Design review of an antibody Fv against a HicA family toxin

The binder covered a mixed surface on a type II toxin-antitoxin HicA family toxin from the Patescibacteria group. A helical stretch offered basic side chains and a leucine, a nearby strand and loop added an arginine and an aspartate, and the C-terminal end contributed glutamates. All structures and outcomes here are computed predictions, untested by experiment.

Target sequence: MGTHCSERELIKKLKRLGFDGPESGGNHKLMNRDGKKVSLPHANGHHDIAVKLLFKILKEGGVTKEEWRGT

Starting Fv: VH: QVQLQQSGAEVKKPGESLKISCKGSGYSSNRPWMGWVRQMPGKGLEWMGIIFIDDSDTRYSPSFQGQVTISADKSISTAYMQWSSLKASDTAMYYCARYSRKSGPSGSHPFYLILDIWGQGTMVTVSS VL: DIQMTQSPSTLSASVGDRVTITCRASQSSYINLAWYQQKPGKAPKLLIYQTSKLQSGVPSRFSGSESGTEFTLTISSLQPDDFATYYCQQSGFLTTTFGQGTKLEIK

Modelled complex:
Amino acid sequence: MGTHCSERELIKKLKRLGFDGPESGGNHKLMNRDGKKVSLPHANGHHDIAVKLLFKILKEGGVTKEEWRGT
Amino acid sequence: QVQLQQSGAEVKKPGESLKISCKGSGYSSNRPWMGWVRQMPGKGLEWMGIIFIDDSDTRYSPSFQGQVTISADKSISTAYMQWSSLKASDTAMYYCARYSRKSGPSGSHPFYLILDIWGQGTMVTVSS
Amino acid sequence: DIQMTQSPSTLSASVGDRVTITCRASQSSYINLAWYQQKPGKAPKLLIYQTSKLQSGVPSRFSGSESGTEFTLTISSLQPDDFATYYCQQSGFLTTTFGQGTKLEIK
């Protein structure tokens, strides 16, 4: 099971995995890889992202657990 | 079109320091994993390490850990390799290359990196 | 740590020949393998990735395959432009190992 991570750490690791962004997408910041878009959690600079939400985000982005752990 | 431009050839003496560069243009800022490959005269390709330009996350081949320093300046899309004290055995061609991310056969496998765009190389000669 | 042993070191062949070059991995694990071509004085050029997928612009006479820990690059009908040195490359996540190279020479 992975650790929780901050929005800042999530963005950093997604960039290493080839995501572009973040970009404004209305109410949420968006990141994109291979045509798959991921919405970042709203207003979360102050709170860790829960493990369940993290894995949902990674699944939406097509990010494997192995990719996530290796960054 | 993505291109990598490396700094010019170097002729140095043992014990001198050296920093060589590799500047990306085009789409390199969107995919900023940059690697370094050594080729000694008449020999094969040796992977030295990789850096993520954006945050300077750096990984070394075990054979080169502690032998060189890989660094980056993201403001100019440039990676560097640096020696604090050159040896005659450092005489080689040094290539930088941009890594292209490719997905595994399915979403269940990690993506992997291939070297699809290469710089022209920097020849480094170290002799008395 | 996966080591790649490439053979032969040198291969002599004539235009029109079918040639094969082999890389053997030191471990029987899932391997993402690429093939590169390098001509004298030039940087390597990617030919094949993920064992068998041709890079854009690479002629269809090039193909790749695997059996167990053995990976093969095949040129079905050798052309004058194909005389070069060939390298296999194993990649893990953020790591890379090259084979020793095969020099393909005109007979």

Numbering is sequential along each chain. Binder residues are marked heavy or light, and all others belong to the target. Each candidate was built on, and compared with, the incumbent, the best design up to that point.

At the start, heavy W33, F52, D55 and D57 surrounded target R16, and heavy R59 hydrogen-bonded to the backbone of G70. Heavy R101 lay against R33 and formed a salt bridge with D34. Heavy P110, heavy F111 and light F93 covered the patch made by L17, E66, E67, G70 and T71.

1. Heavy F52K+S103Y gave a large predicted loss. Heavy F52, in CDR-H2, had rested against K15 and R16, while heavy S103, in CDR-H3, only grazed D34. The candidate could not be placed reliably. A lysine facing basic residues was plausibly repelled, though the bulky tyrosine may have contributed.

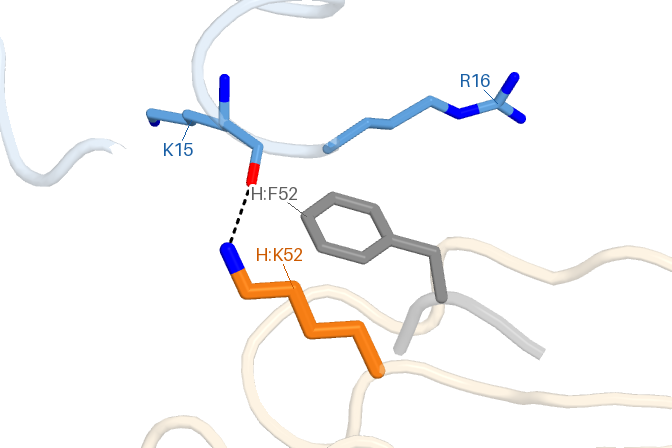
Heavy F52K beside target K15 and R16, with the old side chain gray, the new one orange and target residues blue. Only one of the repeated predictions is pictured each time, with dashes for its possible hydrogen bonds; the text counts only contacts that most of the models share.

2. Heavy D57E was expected to enhance affinity and became the incumbent. Both side chains at this CDR-H2 position lay against R16 and formed a salt bridge with it. The longer glutamate may have reached the arginine more comfortably, but the contacts showed no difference.

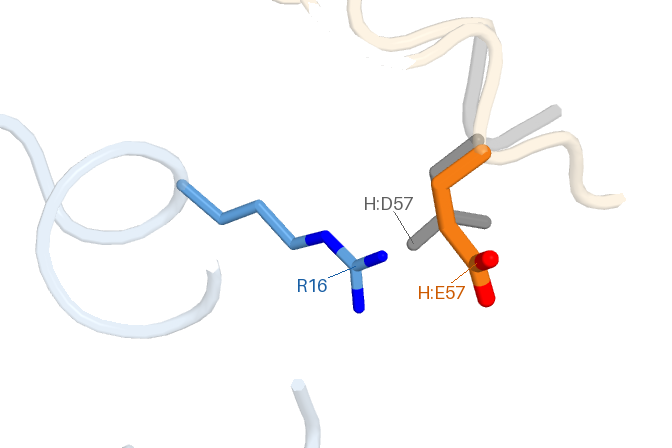
Heavy D57E beside target R16.

3. With heavy D54G+G107V, the modelled interaction became much weaker. Heavy D54 (CDR-H2) had only brushed K15, and heavy G107 (CDR-H3) T64, yet no dependable pose remained. Such slight contacts did not explain the result. Adding one glycine and removing another may have reshaped the loops.

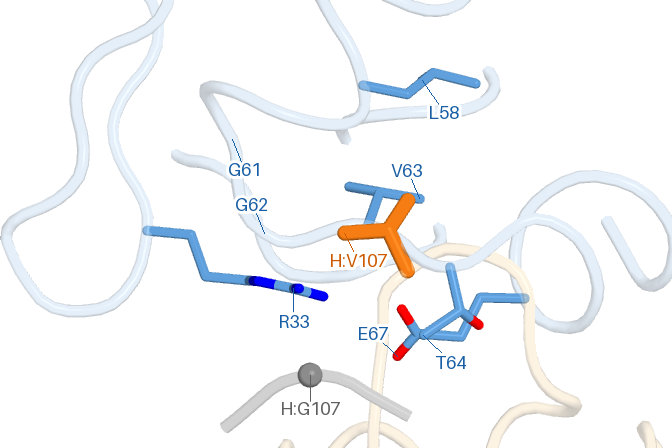
Heavy G107V, laid onto the earlier design's pose, near target R33, T64 and E67.

4. Heavy E57F with light I31N produced a predicted gain, and both edits were carried forward. Heavy F57 gave up the salt bridge but stayed against R16 and also reached T71. An aromatic face suits arginine's flat, charged end, and heavy D55 still supplied a counter-charge. Light position 31, in CDR-L1, had no stable contact before or after, so the phenylalanine was the likelier cause, though it was not tested alone.

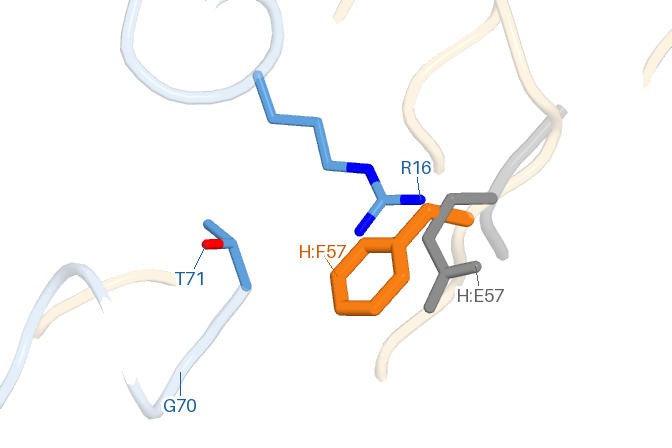
Heavy E57F with target R16, G70 and T71.

5. Heavy F52M+S103G with light F93H was far less likely to bind, by the model. Heavy M52 kept R16 but lost K15, and heavy G103 no longer touched D34. In CDR-L3, light H93 gained E66 and a hydrogen bond to the E67 backbone while losing L17 and T71. The new polar contact apparently could not compensate for reduced nonpolar cover.

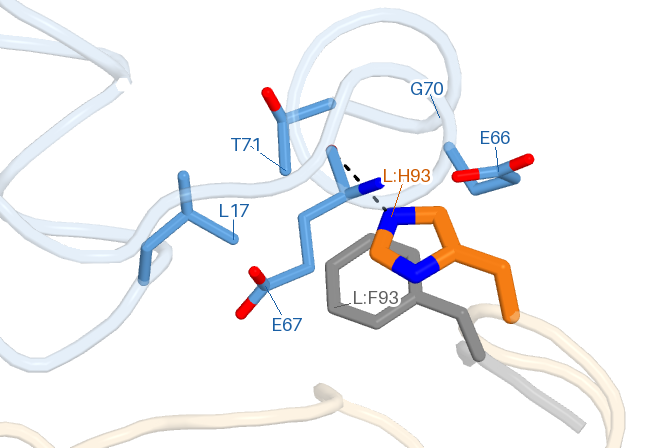
Light F93H among target L17, E66, E67, G70 and T71.

6. Heavy F52G+F111I was expected to reduce affinity sharply. Heavy G52 had no side chain to offer K15 and R16. In CDR-H3, heavy I111 held neither the phenylalanine's contact with L17 nor its backbone hydrogen bond to E67. Heavy R31 found the K15 backbone, probably a poor trade for losses on both sides of the site.

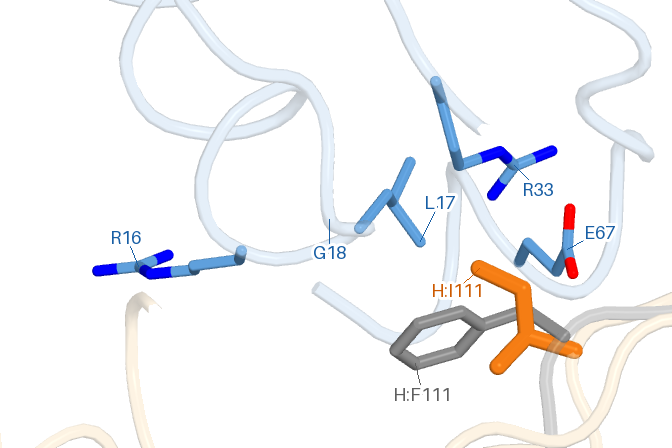
Heavy F111I near target L17, R33 and E67.

7. A large predicted loss followed heavy F57Q+R101E+S103E, and the pose became uncertain. The edits removed the ring lying on R16 and T71 and the arginine paired with D34. They also put glutamates at both CDR-H3 positions near that aspartate, so repulsion was a reasonable suspect, although no edit was isolated.

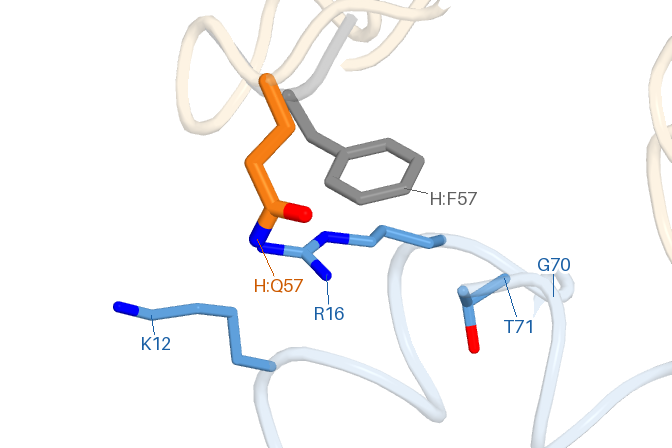
Heavy F57Q, laid onto the earlier design's pose, near target R16, G70 and T71.

8. Heavy D55N alone made the modelled interaction much weaker. The CDR-H2 aspartate had touched K12 and formed a salt bridge with R16, whereas the asparagine left no convincing pose. The side chains are nearly the same size, which pointed to the charge, perhaps especially because heavy position 57 was no longer acidic.

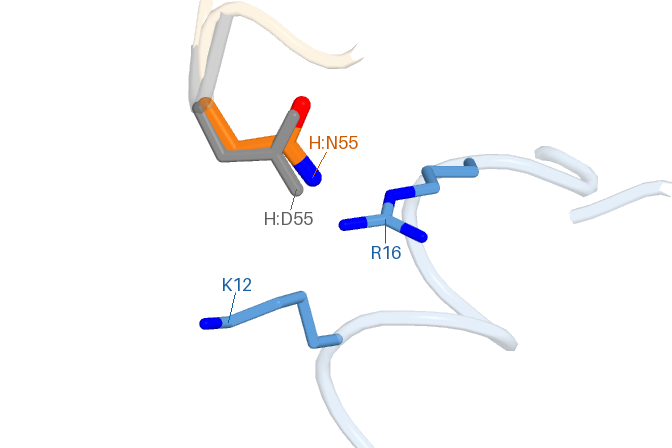
Heavy D55N, laid onto the earlier design's pose, beside target K12 and R16.

9. Heavy F52Y with light F93Y was expected to reduce affinity. Heavy Y52 stayed on R16 but exchanged its packing against K15 for a hydrogen bond to that residue's backbone. Light Y93 lay on E66 and E67, having left L17, G70 and T71. The added hydroxyls may have displaced rings that fitted closely.

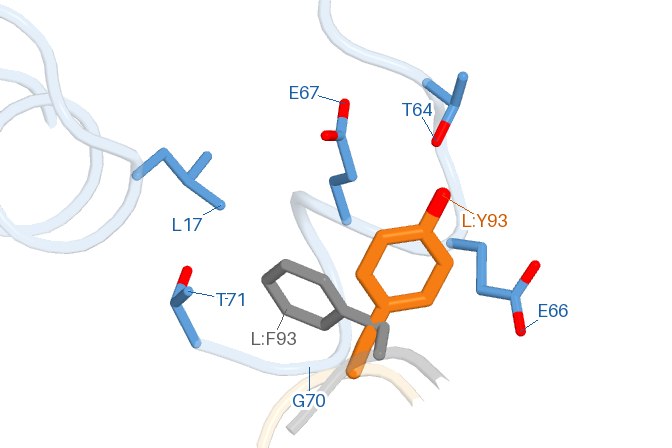
Light F93Y near target L17, E66, E67, G70 and T71.

10. The model rated heavy F52W+F57T much less likely to bind. Heavy W52 still covered K15 and R16. Heavy T57 touched and hydrogen-bonded to R16 but lost T71, whose backbone heavy R59 picked up. The contacts hardly accounted for so large a drop, though crowding by tryptophan or loss of the ring at heavy 57 might.

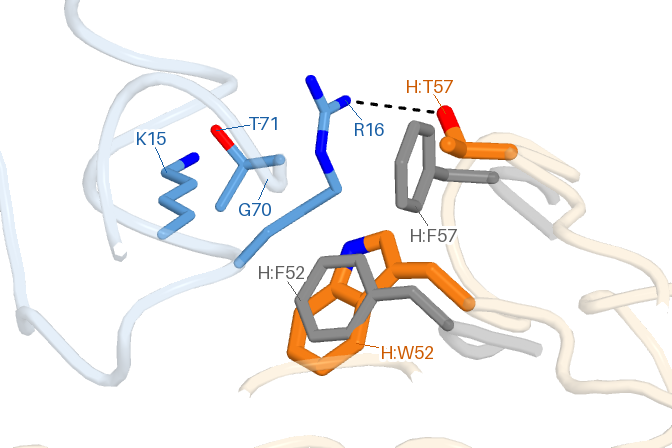
Heavy F52W+F57T with target K15, R16, G70 and T71.

11. For heavy F52M+P110A+F111Y, the predicted loss was large. Heavy M52 lost K15 and scarcely reached R16. Heavy A110, like the proline, only skimmed E67, and heavy Y111 kept the backbone hydrogen bond to E67 but left L17. Thinner packing on the target helix was a plausible cause.

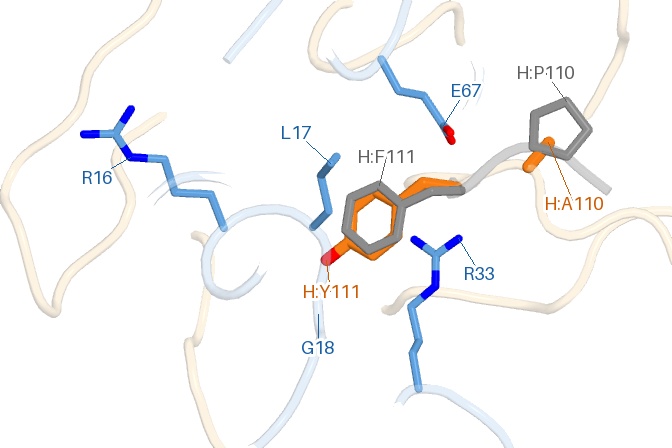
Heavy P110A+F111Y near target L17, R33 and E67.

12. Heavy S103T+F111S left predicted affinity about unchanged, and the incumbent stayed. Heavy T103 grazed D34 as serine had. Heavy S111 lost L17 but kept the backbone hydrogen bond to E67 and added another through its side chain, while heavy P110 settled against E67. Better engagement of the glutamate seemed to offset the missing ring.

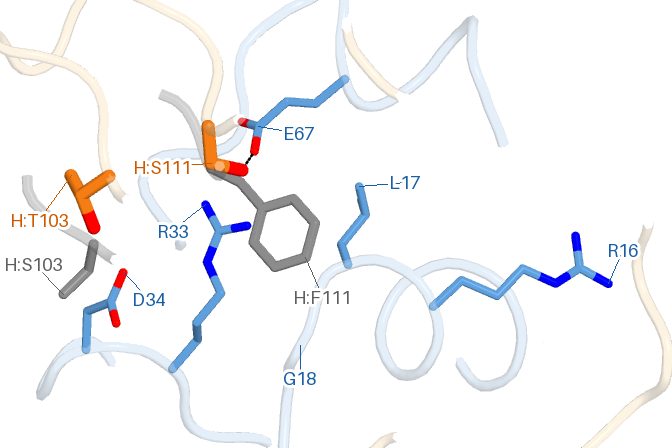
Heavy S103T+F111S near target L17, D34 and E67.

13. Heavy D55N+P110I was expected to lower affinity greatly and yielded no trustworthy pose. It removed the salt bridge to R16 and a proline that lightly touched E67. Heavy D55N had done as much alone, so little could be learned about the isoleucine.

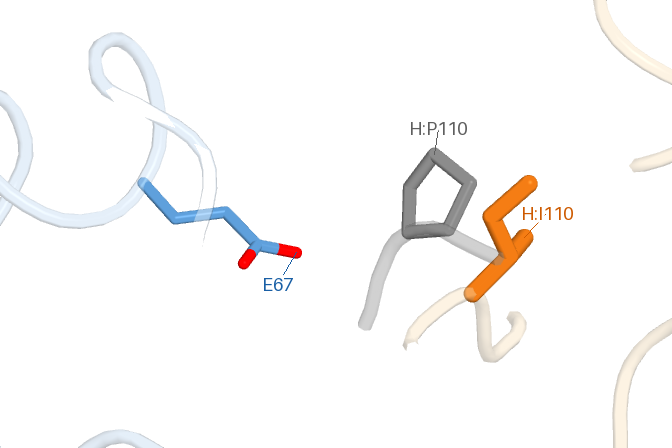
Heavy P110I, laid onto the earlier design's pose, beside target E67.

14. With heavy S100R+S103P+H109A, the modelled interaction grew stronger, making this the incumbent. The edited CDR-H3 residues did little directly: heavy R100 made no lasting contact, P103 still grazed D34, and A109 newly brushed T64. Elsewhere, heavy R101 gained G18, heavy P110 pressed against E67, and light F93 exchanged L17 for E66. The edits may together have reseated the loop.

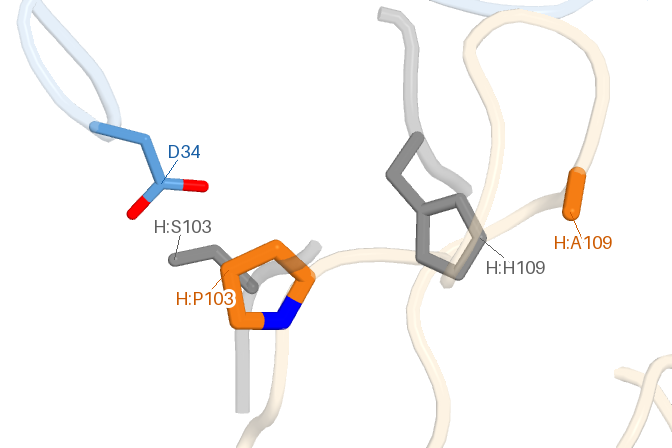
Heavy S103P+H109A, with target D34.

15. Heavy F111L brought a predicted loss. Leucine kept L17 and the backbone hydrogen bond to E67 but no longer lay against that glutamate, and heavy R101 lost G18. Hydrophobicity alone appeared insufficient, since both the ring and the earlier serine had engaged E67 beyond the backbone bond.

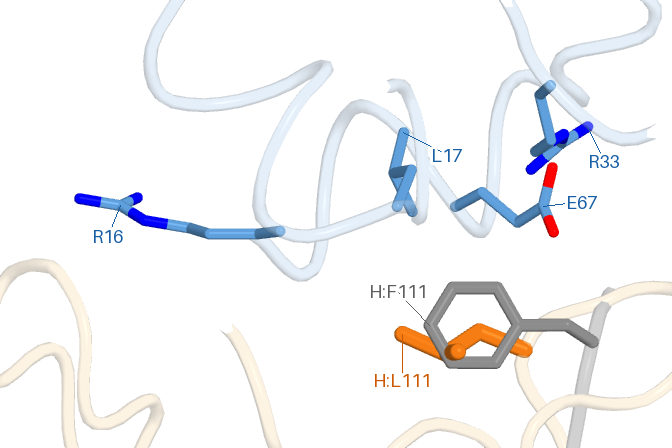
Heavy F111L among target R16, L17, R33 and E67.

16. Heavy S108G+F111L was less likely to bind, by the model. Heavy G108 brushed G62 where serine had brushed T64, and light F93 moved from E66 back to L17. Heavy L111 again lacked packing on E67, and heavy R101 again lost G18, suggesting that the leucine was enough to explain the result.

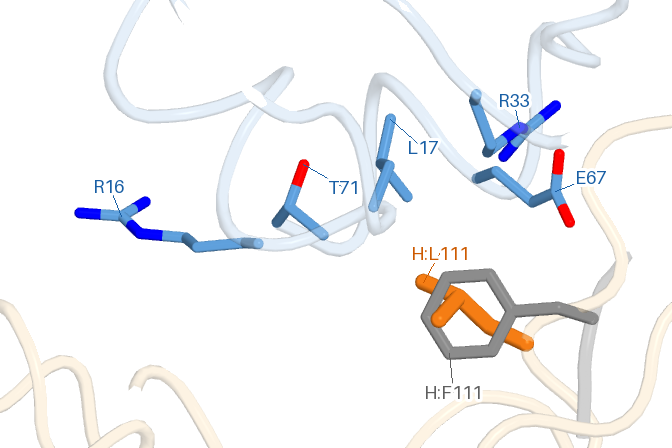
Heavy F111L near target L17, R33, E67 and T71.

17. Heavy P110G+F111L weakened the modelled interaction. Heavy G110 replaced the proline's packing on E66 and E67 with a backbone hydrogen bond to E67. Heavy A109 bonded to R33 through its backbone, and light F93 regained L17. These additions apparently did not make up for heavy L111 again losing packing on E67 and heavy R101 losing G18.

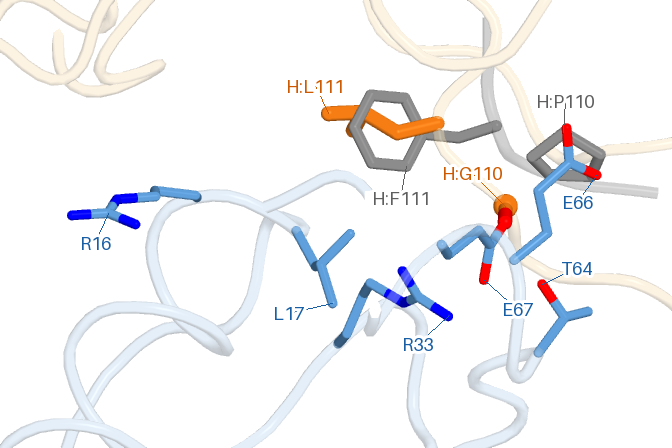
Heavy P110G+F111L near target L17, R33, E66 and E67.

Candidate 14 was the best overall. Relative to the start, it carried heavy D57F+S100R+S103P+H109A and light I31N, with a large predicted gain in affinity and a confidently modelled interface.

Final Fv: VH: QVQLQQSGAEVKKPGESLKISCKGSGYSSNRPWMGWVRQMPGKGLEWMGIIFIDDSFTRYSPSFQGQVTISADKSISTAYMQWSSLKASDTAMYYCARYRRKPGPSGSAPFYLILDIWGQGTMVTVSS VL: DIQMTQSPSTLSASVGDRVTITCRASQSSYNNLAWYQQKPGKAPKLLIYQTSKLQSGVPSRFSGSESGTEFTLTISSLQPDDFATYYCQQSGFLTTTFGQGTKLEIK

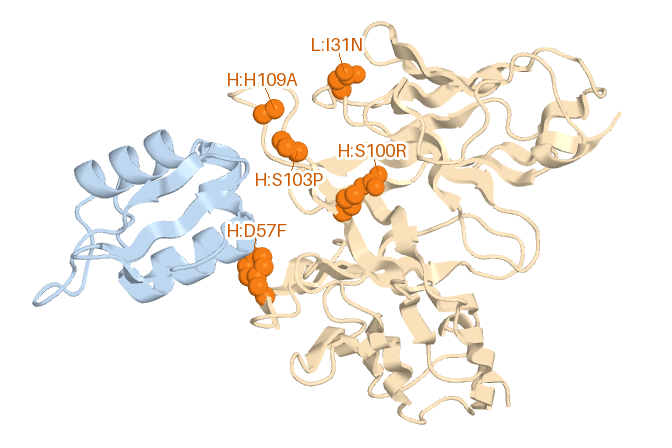
The final complex, with the target pale blue, the binder pale orange and side chains that differ from the start as orange spheres.

The predictions favored surrounding target R16 with aromatic rings and an acidic partner: heavy W33, F52 and F57, with heavy D55. Neutralizing heavy D55 was the clearest thing to avoid. Every candidate that replaced heavy F52 fared worse, even with another aromatic, though each carried other edits.

Along the rest of the site, the model favored heavy R101 paired with D34, heavy P110 against E66 and E67, and light F93 spanning E66, E67, G70 and T71. Acidic residues near D34 and more polar rings at light 93 appeared only in candidates with predicted losses. Heavy position 111 did best when it kept its backbone bond to E67 and also engaged that residue with its side chain, as phenylalanine and serine could and leucine did not. CDR-H3 positions with little direct contact were worth varying, but extra hydrogen bonds seldom made up for lost packing.